Engineer: The target is cytosolic 5′-deoxynucleotidase, type C: MTRDHRKILYIDLDNTMVDFGHRIEGLDPVVVDKYRGRMDEAPGIFALMRSMPGAIEAFTELSALFDTYLLSTAPWRNPSGWQHKVEWVHEHLGGEEDSPAYKRLILTHHKDLNRGDFLVDDRPNNGAERFEGEWIHFGSDRFPDWAAVLNYLRERA

The starting minibinder has 68 residues: MPALSPDEELALLSIEPGSLDPEARRAYRRWLQQLVHSDPDVEFTPEDVRILRRALRRHRRARRRARR

A model of the two together, with the target as the first chain:
Amino acid sequence: MTRDHRKILYIDLDNTMVDFGHRIEGLDPVVVDKYRGRMDEAPGIFALMRSMPGAIEAFTELSALFDTYLLSTAPWRNPSGWQHKVEWVHEHLGGEEDSPAYKRLILTHHKDLNRGDFLVDDRPNNGAERFEGEWIHFGSDRFPDWAAVLNYLRERA
Amino acid sequence: MPALSPDEELALLSIEPGSLDPEARRAYRRWLQQLVHSDPDVEFTPEDVRILRRALRRHRRARRRARR
Repeated sequence: MTRDHRKILYIDLDNTMVDFGHRIEGLDPVVVDKYRGRMDEAPGIFALMRSMPGAIEAFTELSALFDTYLLSTAPWRNPSGWQHKVEWVHEHLGGEEDSPAYKRLILTHHKDLNRGDFLVDDRPNNGAERFEGEWIHFGSDRFPDWAAVLNYLRERA
Repeated sequence: MPALSPDEELALLSIEPGSLDPEARRAYRRWLQQLVHSDPDVEFTPEDVRILRRALRRHRRARRRARR
């Protein structure tokens, strides 16, 4: 199937595919206090994060329906976050050529430079607020979880 | 400005946000953004602290009643 026939879908990582809150729950309170208000700057914080409920299954299904990419912002002041985000994708979504995630991770502070039809994202930051397609606000009353997002997107493939 | 205690924050992290009513869920989202990101897109306010404390009290009471 060629890319030209499918709508383009972007999916965020933090608090959309990846459970940042659960990662913090497992931290030493001293570390939480040290990095309060800048947890994304804590070295190693992005390692070993679990997926959000239903996220892996949703990515698999949506990759069959849409030309699907991961669109995430890596922390400017924490290089380990850049590495660990790539590693997370490889481990949970697959790193080989037959994986639906193969070479489909985009790390950027300028999400709006990426033209597409849909963006599933919990925040309107780093250019997401200027995305020209439709923002699906993950975690909102309208889209509280992956079940709600899937129901919406299946009808729009 | 009033802040949640470390014990209150740990308790909040153990709550599934989807189990909260919409007002508490919005306050939870603002709190989590302030905790995690140096560039949050929303302001976390004293009213949000009060909302979250109420949600914690309701959650704790519901858990105790469920154990009976």

What is the site like?

Analyst: The target offers hydrophobic side chains such as F20, I24 and M39 among charged ones, including E25, R36, R123 and D141. Every structure and mutation effect here is inferred from a model's predictions, not measured. The starting binder has no reliable pose.

Engineer: How is predicted binding affected by R29→L and S38→G?

Analyst: Positively, so this becomes the parent sequence. A pose emerges with L29 against target G139 and a backbone hydrogen bond from G38 to target G37. Glycine's flexibility may allow that pairing, but either mutation could be responsible.

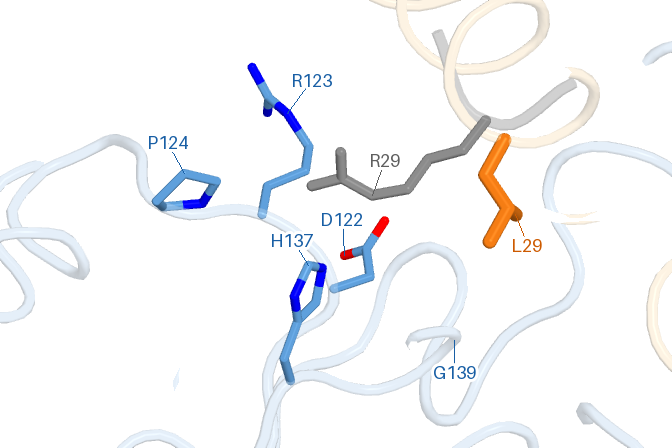
R29→L near target R123, P124 and G139, with the old side chain gray, the new one orange and target residues blue. Each close-up shows one of several predicted models, with close polar atoms joined by dashes; the discussion ignores those that don't recur across predictions.

Engineer: Which way does predicted affinity move with G18→A?

Analyst: Upward, and the mutation carries forward. The glycine has no stable contact, while alanine grazes target P144 and D145. That explains little, though alanine may also stiffen the binder's loop.

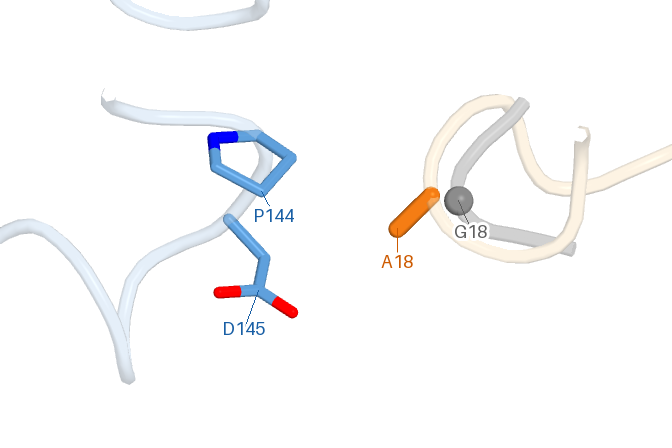
G18→A beside target P144 and D145.

Engineer: Give me a call on W31→F, L35→Y and E43→S: keep, cut or indifferent?

Analyst: Cut; predicted binding worsens sharply, and the pose becomes uncertain. Of the original three, only L35 steadily touches the target, resting on its I24 and R36 and pairing backbones with its G37. That makes position 35 the suspect, without isolating it.

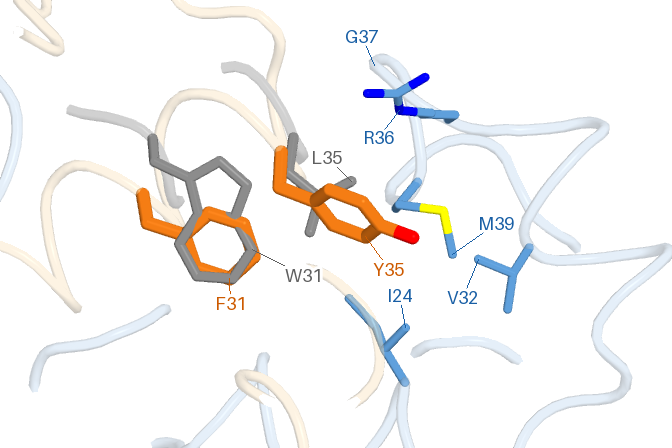
L35→Y and W31→F, with target I24, R36 and G37.

Engineer: Are R25→L, Q33→R and D39→K predicted to strengthen or weaken binding?

Analyst: To weaken it greatly, leaving no dependable pose. In the parent sequence, R25 lies against target P144, Q33 contacts target D122 and R123, and D39 forms a salt bridge with that arginine and a hydrogen bond with target N125. Two new positive charges plausibly repel the arginine.

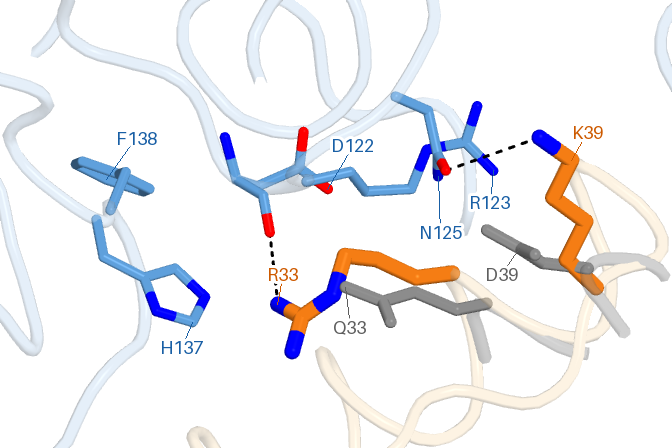
Q33→R and D39→K near target D122, R123 and N125.

Engineer: How do E16→Q, V36→A and H37→Y affect modelled binding?

Analyst: Positively; all three join the parent sequence. E16 only brushes target P53, whereas Q16 packs there and hydrogen-bonds to target D19, perhaps because it no longer repels that acid. A36 gives up valine's contact with target F20 but keeps the backbone bonds to target R38 and M39. Y37 reaches that phenylalanine while retaining histidine's contact with target R123. Elsewhere, binder R25 gains a hydrogen bond to target G139, and binder L35 meets target M39.

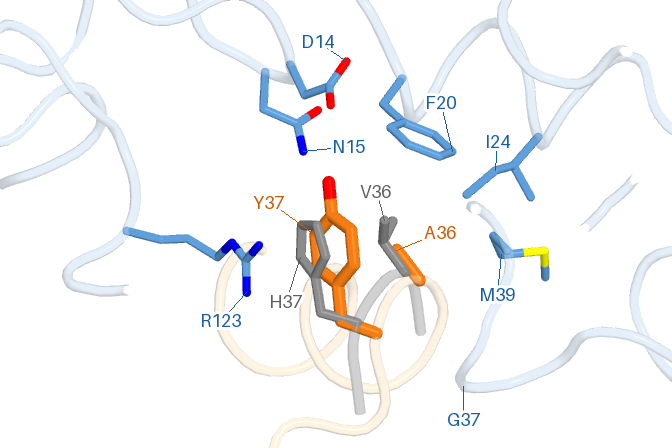
V36→A and H37→Y with target F20, M39 and R123.

Engineer: Where does expected affinity go with L10→H and L35→F?

Analyst: Far downward, with no clear placement. Both leucines pack at the interface, L10 against target E25 and L35 against target I24, R36 and M39, so either replacement could be costly.

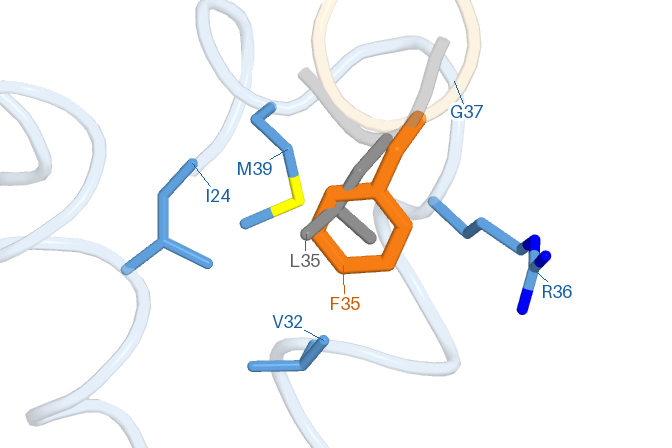
L35→F among target I24, R36 and M39.

Engineer: Keep, cut or indifferent on L32→F?

Analyst: Indifferent; predicted binding is about flat, so the parent sequence stands. Leucine touches target G21, and the ring adds target F20 and I24. Binder Q33 also gains a hydrogen bond to target R123. Losses may offset this: L35 leaves target I24, and D39 releases target N125.

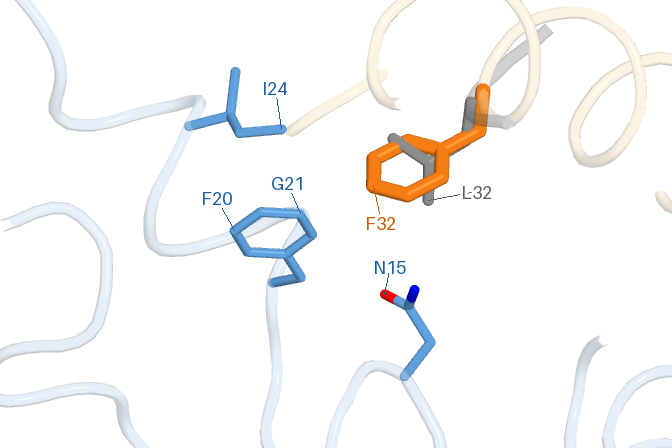
L32→F beside target F20, G21 and I24.

Engineer: Should E9→Q, Q16→D and Y37→T strengthen or weaken binding?

Analyst: They are predicted to weaken it severely, and no pose is convincing. Glutamine lacks the charge for E9's salt bridge to target R36, aspartate puts an acid near target D19, and threonine probably cannot span target F20 and R123. Any of these could matter.

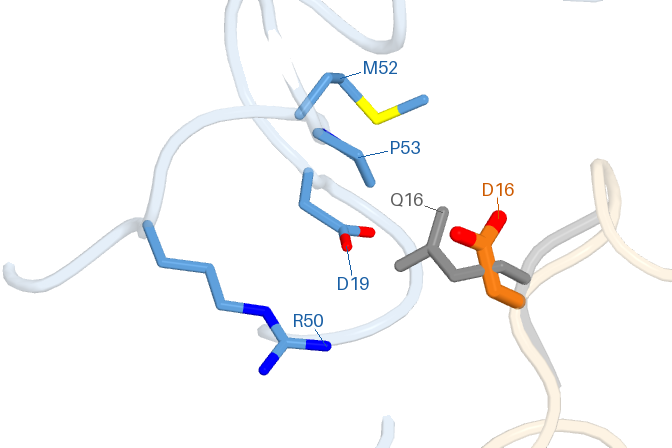
Q16→D overlaid on the parent sequence's pose, near target D19 and P53.

Engineer: How does L10→H alone affect computed binding?

Analyst: Very negatively. Histidine preserves leucine's packing against target E25 and adds a hydrogen bond to its backbone, so the contacts don't explain the drop.

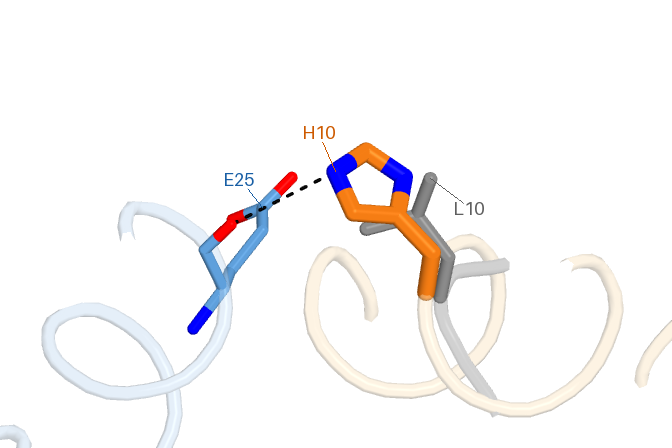
L10→H beside target E25.

Engineer: Which way does predicted affinity move when L10→H comes with E43→D?

Analyst: Steeply downward, and the binder's position becomes unclear. Binder E43 has no lasting target contact, so the previous round points toward the histidine.

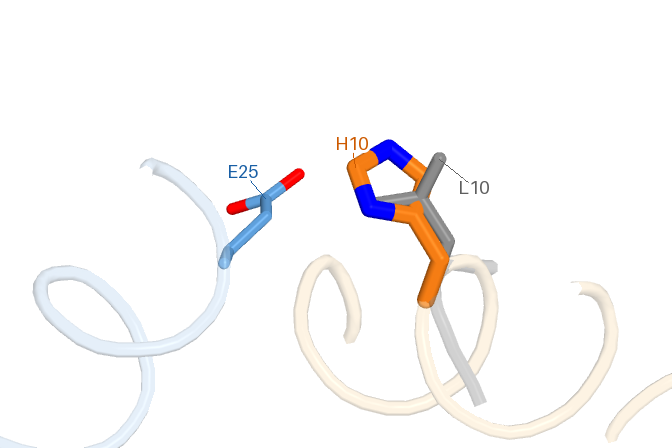
L10→H with target E25.

Engineer: Your call on Q34→V, L35→F and R63→Q?

Analyst: Cut; modelled binding is much worse. Position 34 still skims target G37, and 63 remains without a steady partner. F35 keeps its backbone bond but trades target M39 for V32. That shift may hurt, though this round cannot separate the mutations.

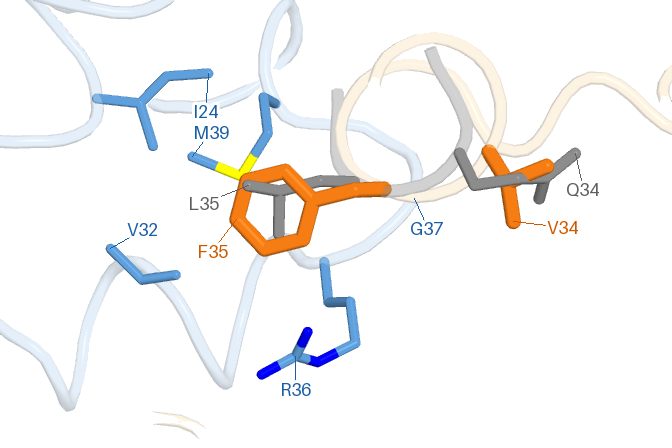
L35→F and Q34→V near target V32, G37 and M39.

Engineer: Is the R25→I, L13→E and L35→M variant predicted to bind more strongly or more weakly?

Analyst: Far more weakly, without a settled pose. L13 rests on target G21, I24 and E25, where glutamate would face both hydrophobic surface and a like charge. Isoleucine cannot reproduce R25's side-chain hydrogen bond to target G139, and methionine may alter the packing at 35.

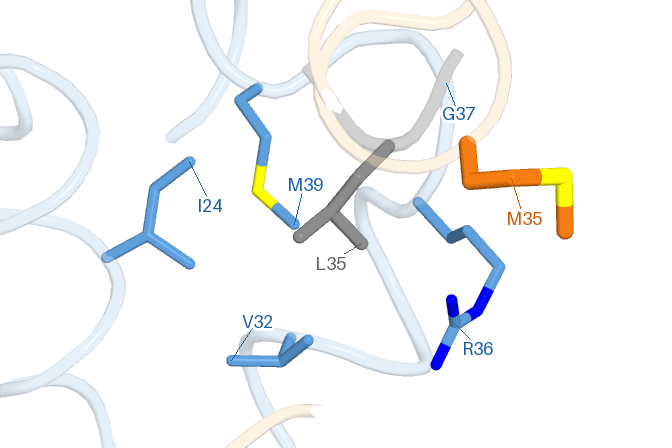
L35→M overlaid on the parent sequence's pose, with target I24, R36 and M39.

Engineer: What do E9→Q, P22→I and A36→S do to expected binding?

Analyst: They harm it badly, and no trustworthy pose remains. P22 hardly meets target D141, so the likelier causes are losing E9's salt bridge to target R36 or putting polar serine against target M39.

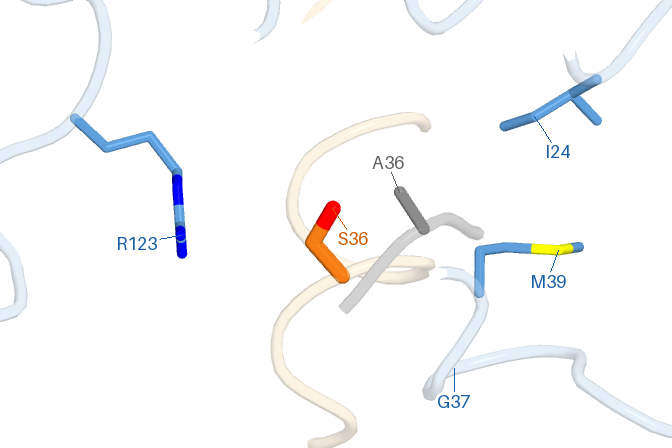
A36→S overlaid on the parent sequence's pose, near target G37 and M39.

Engineer: Which direction does computed affinity take with L10→H and A11→G?

Analyst: It stays roughly put, and neither is adopted. H10 again packs against target E25 and bonds to its backbone, while neither residue at 11 has a steady contact. Glycine seems to offset the histidine's penalty, for reasons the contacts don't reveal.

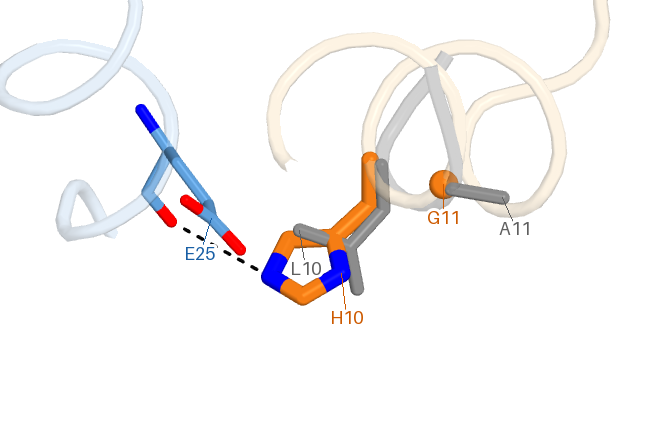
L10→H and A11→G near target E25.

Engineer: Keep, cut or indifferent on L35→F by itself?

Analyst: Cut; predicted binding falls heavily, and the pose is unresolved. In this parent sequence, the ring may fit poorly among target I24, R36 and M39, where leucine sits.

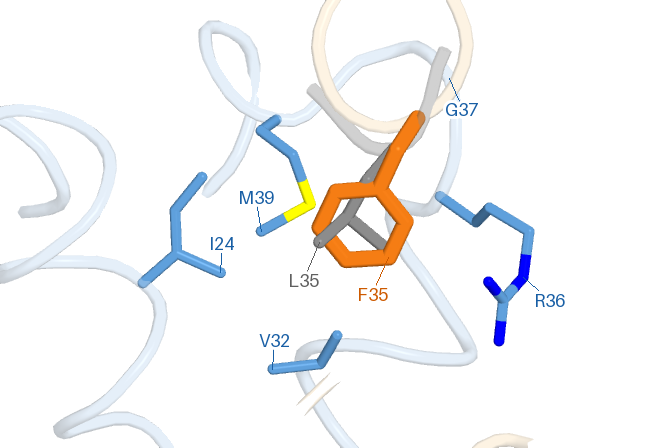
L35→F with target I24, V32, R36 and M39.

Engineer: Do A18→R, L32→Y and Y37→F strengthen or weaken predicted binding?

Analyst: They weaken it greatly, with no credible pose. Arginine adds bulk near target P144, position 32 gains a hydroxyl near target G21, and position 37 loses one near target F20 and R123. Their effects can't be untangled.

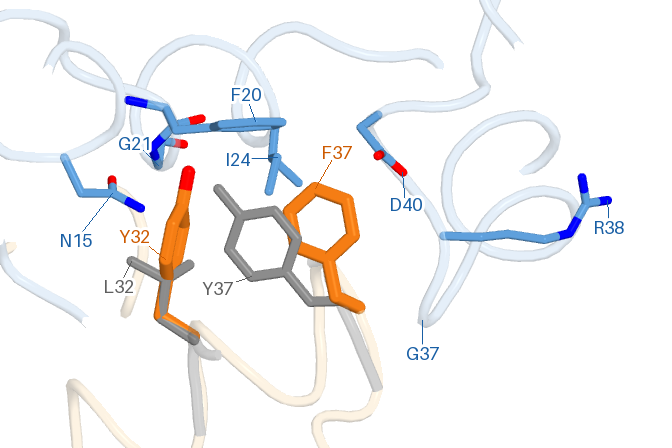
Y37→F and L32→Y overlaid on the parent sequence's pose, near target F20, G21 and I24.

Engineer: How is modelled binding affected by L10→H, L32→F and Q33→D?

Analyst: Positively, giving a new parent sequence. D33 turns glutamine's packing against target R123 into a salt bridge. F32 extends beyond target G21 to N15, F20 and I24, and H10 bonds to target E25's backbone, although L35 loses target I24. Alone, H10 is harmful and F32 neutral, which suggests D33 or the combination matters.

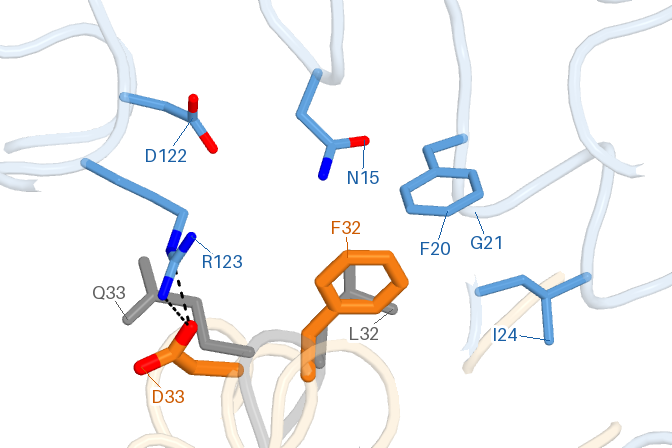
L32→F and Q33→D with target F20, I24 and R123.

Engineer: Where does predicted affinity move with P2→D, L29→N and L35→F?

Analyst: Essentially nowhere, so the parent sequence stays. Position 2 has no steady contact either way, and N29 replaces packing on target G139 with a hydrogen bond to its backbone. F35 adds target I24 and V32, while binder R25 and D39 lose their hydrogen bonds to target G139 and N125. Tolerance for this ring apparently depends on the surrounding sequence.

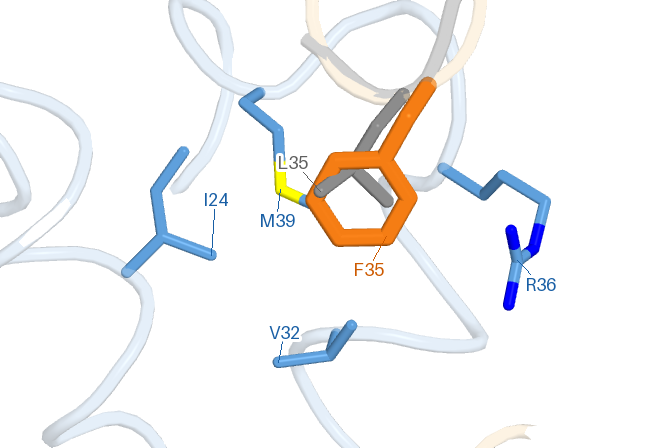
L35→F amid target I24, V32, R36 and M39.

Engineer: What's the call on H10→K and L35→Y?

Analyst: Cut; predicted binding worsens. Lysine keeps the hydrogen bond to target E25 but loses the packing. Y35 adds target I24 and V32, yet D39 lets go of target N125. Neither mutation can be singled out.

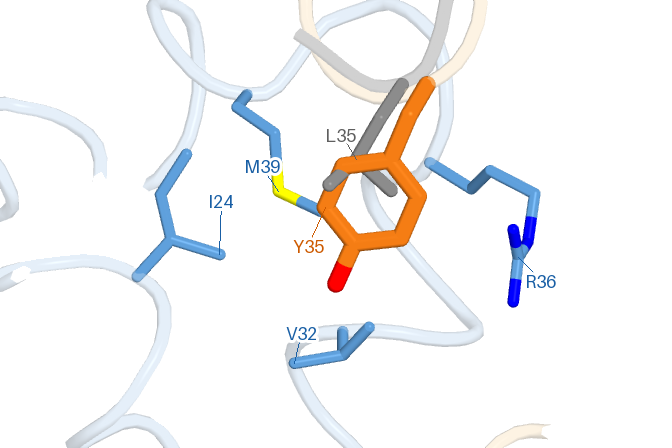
L35→Y amid target I24, V32, R36 and M39.

Engineer: Which design comes out best overall?

Analyst: The one from the round adding L10→H, L32→F and Q33→D. It also carries E16→Q, G18→A, R29→L, V36→A, H37→Y and S38→G, has a confidently modelled interface, and is predicted to bind far better than the start.

Its sequence is: MPALSPDEEHALLSIQPASLDPEARRAYLRWFDQLAYGDPDVEFTPEDVRILRRALRRHRRARRRARR

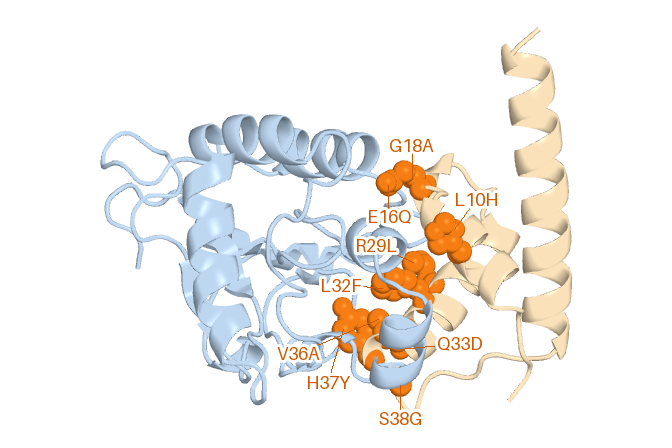
The final complex, with the target pale blue, the binder pale orange and side chains that differ from the start as orange spheres.

Engineer: So what does this target want from a binder?

Analyst: The predictions favor aromatic F32 and Y37 around target F20, with acidic D33 and D39 pairing with target R123. Between them, leucine at 35 and a small alanine at 36 pack against target M39 and bond backbone to backbone with the target's G37 to M39 stretch. Around this core, they favor an acid at 9 for target R36, leucine at 13 for target I24, a neutral amide at 16 for target D19, arginines at 25 and 26 for target D141, and leucine at 29 against target G139. Much of that rests on contacts and grouped mutations.

They argue against positive charges at 33 and 39, acids at 13 and 16, and neutralizing E9, again from grouped mutations. Histidine at 10 and phenylalanine at 35 are each costly alone and tolerated only in certain combinations, and no variant that replaces L35 improves predicted binding.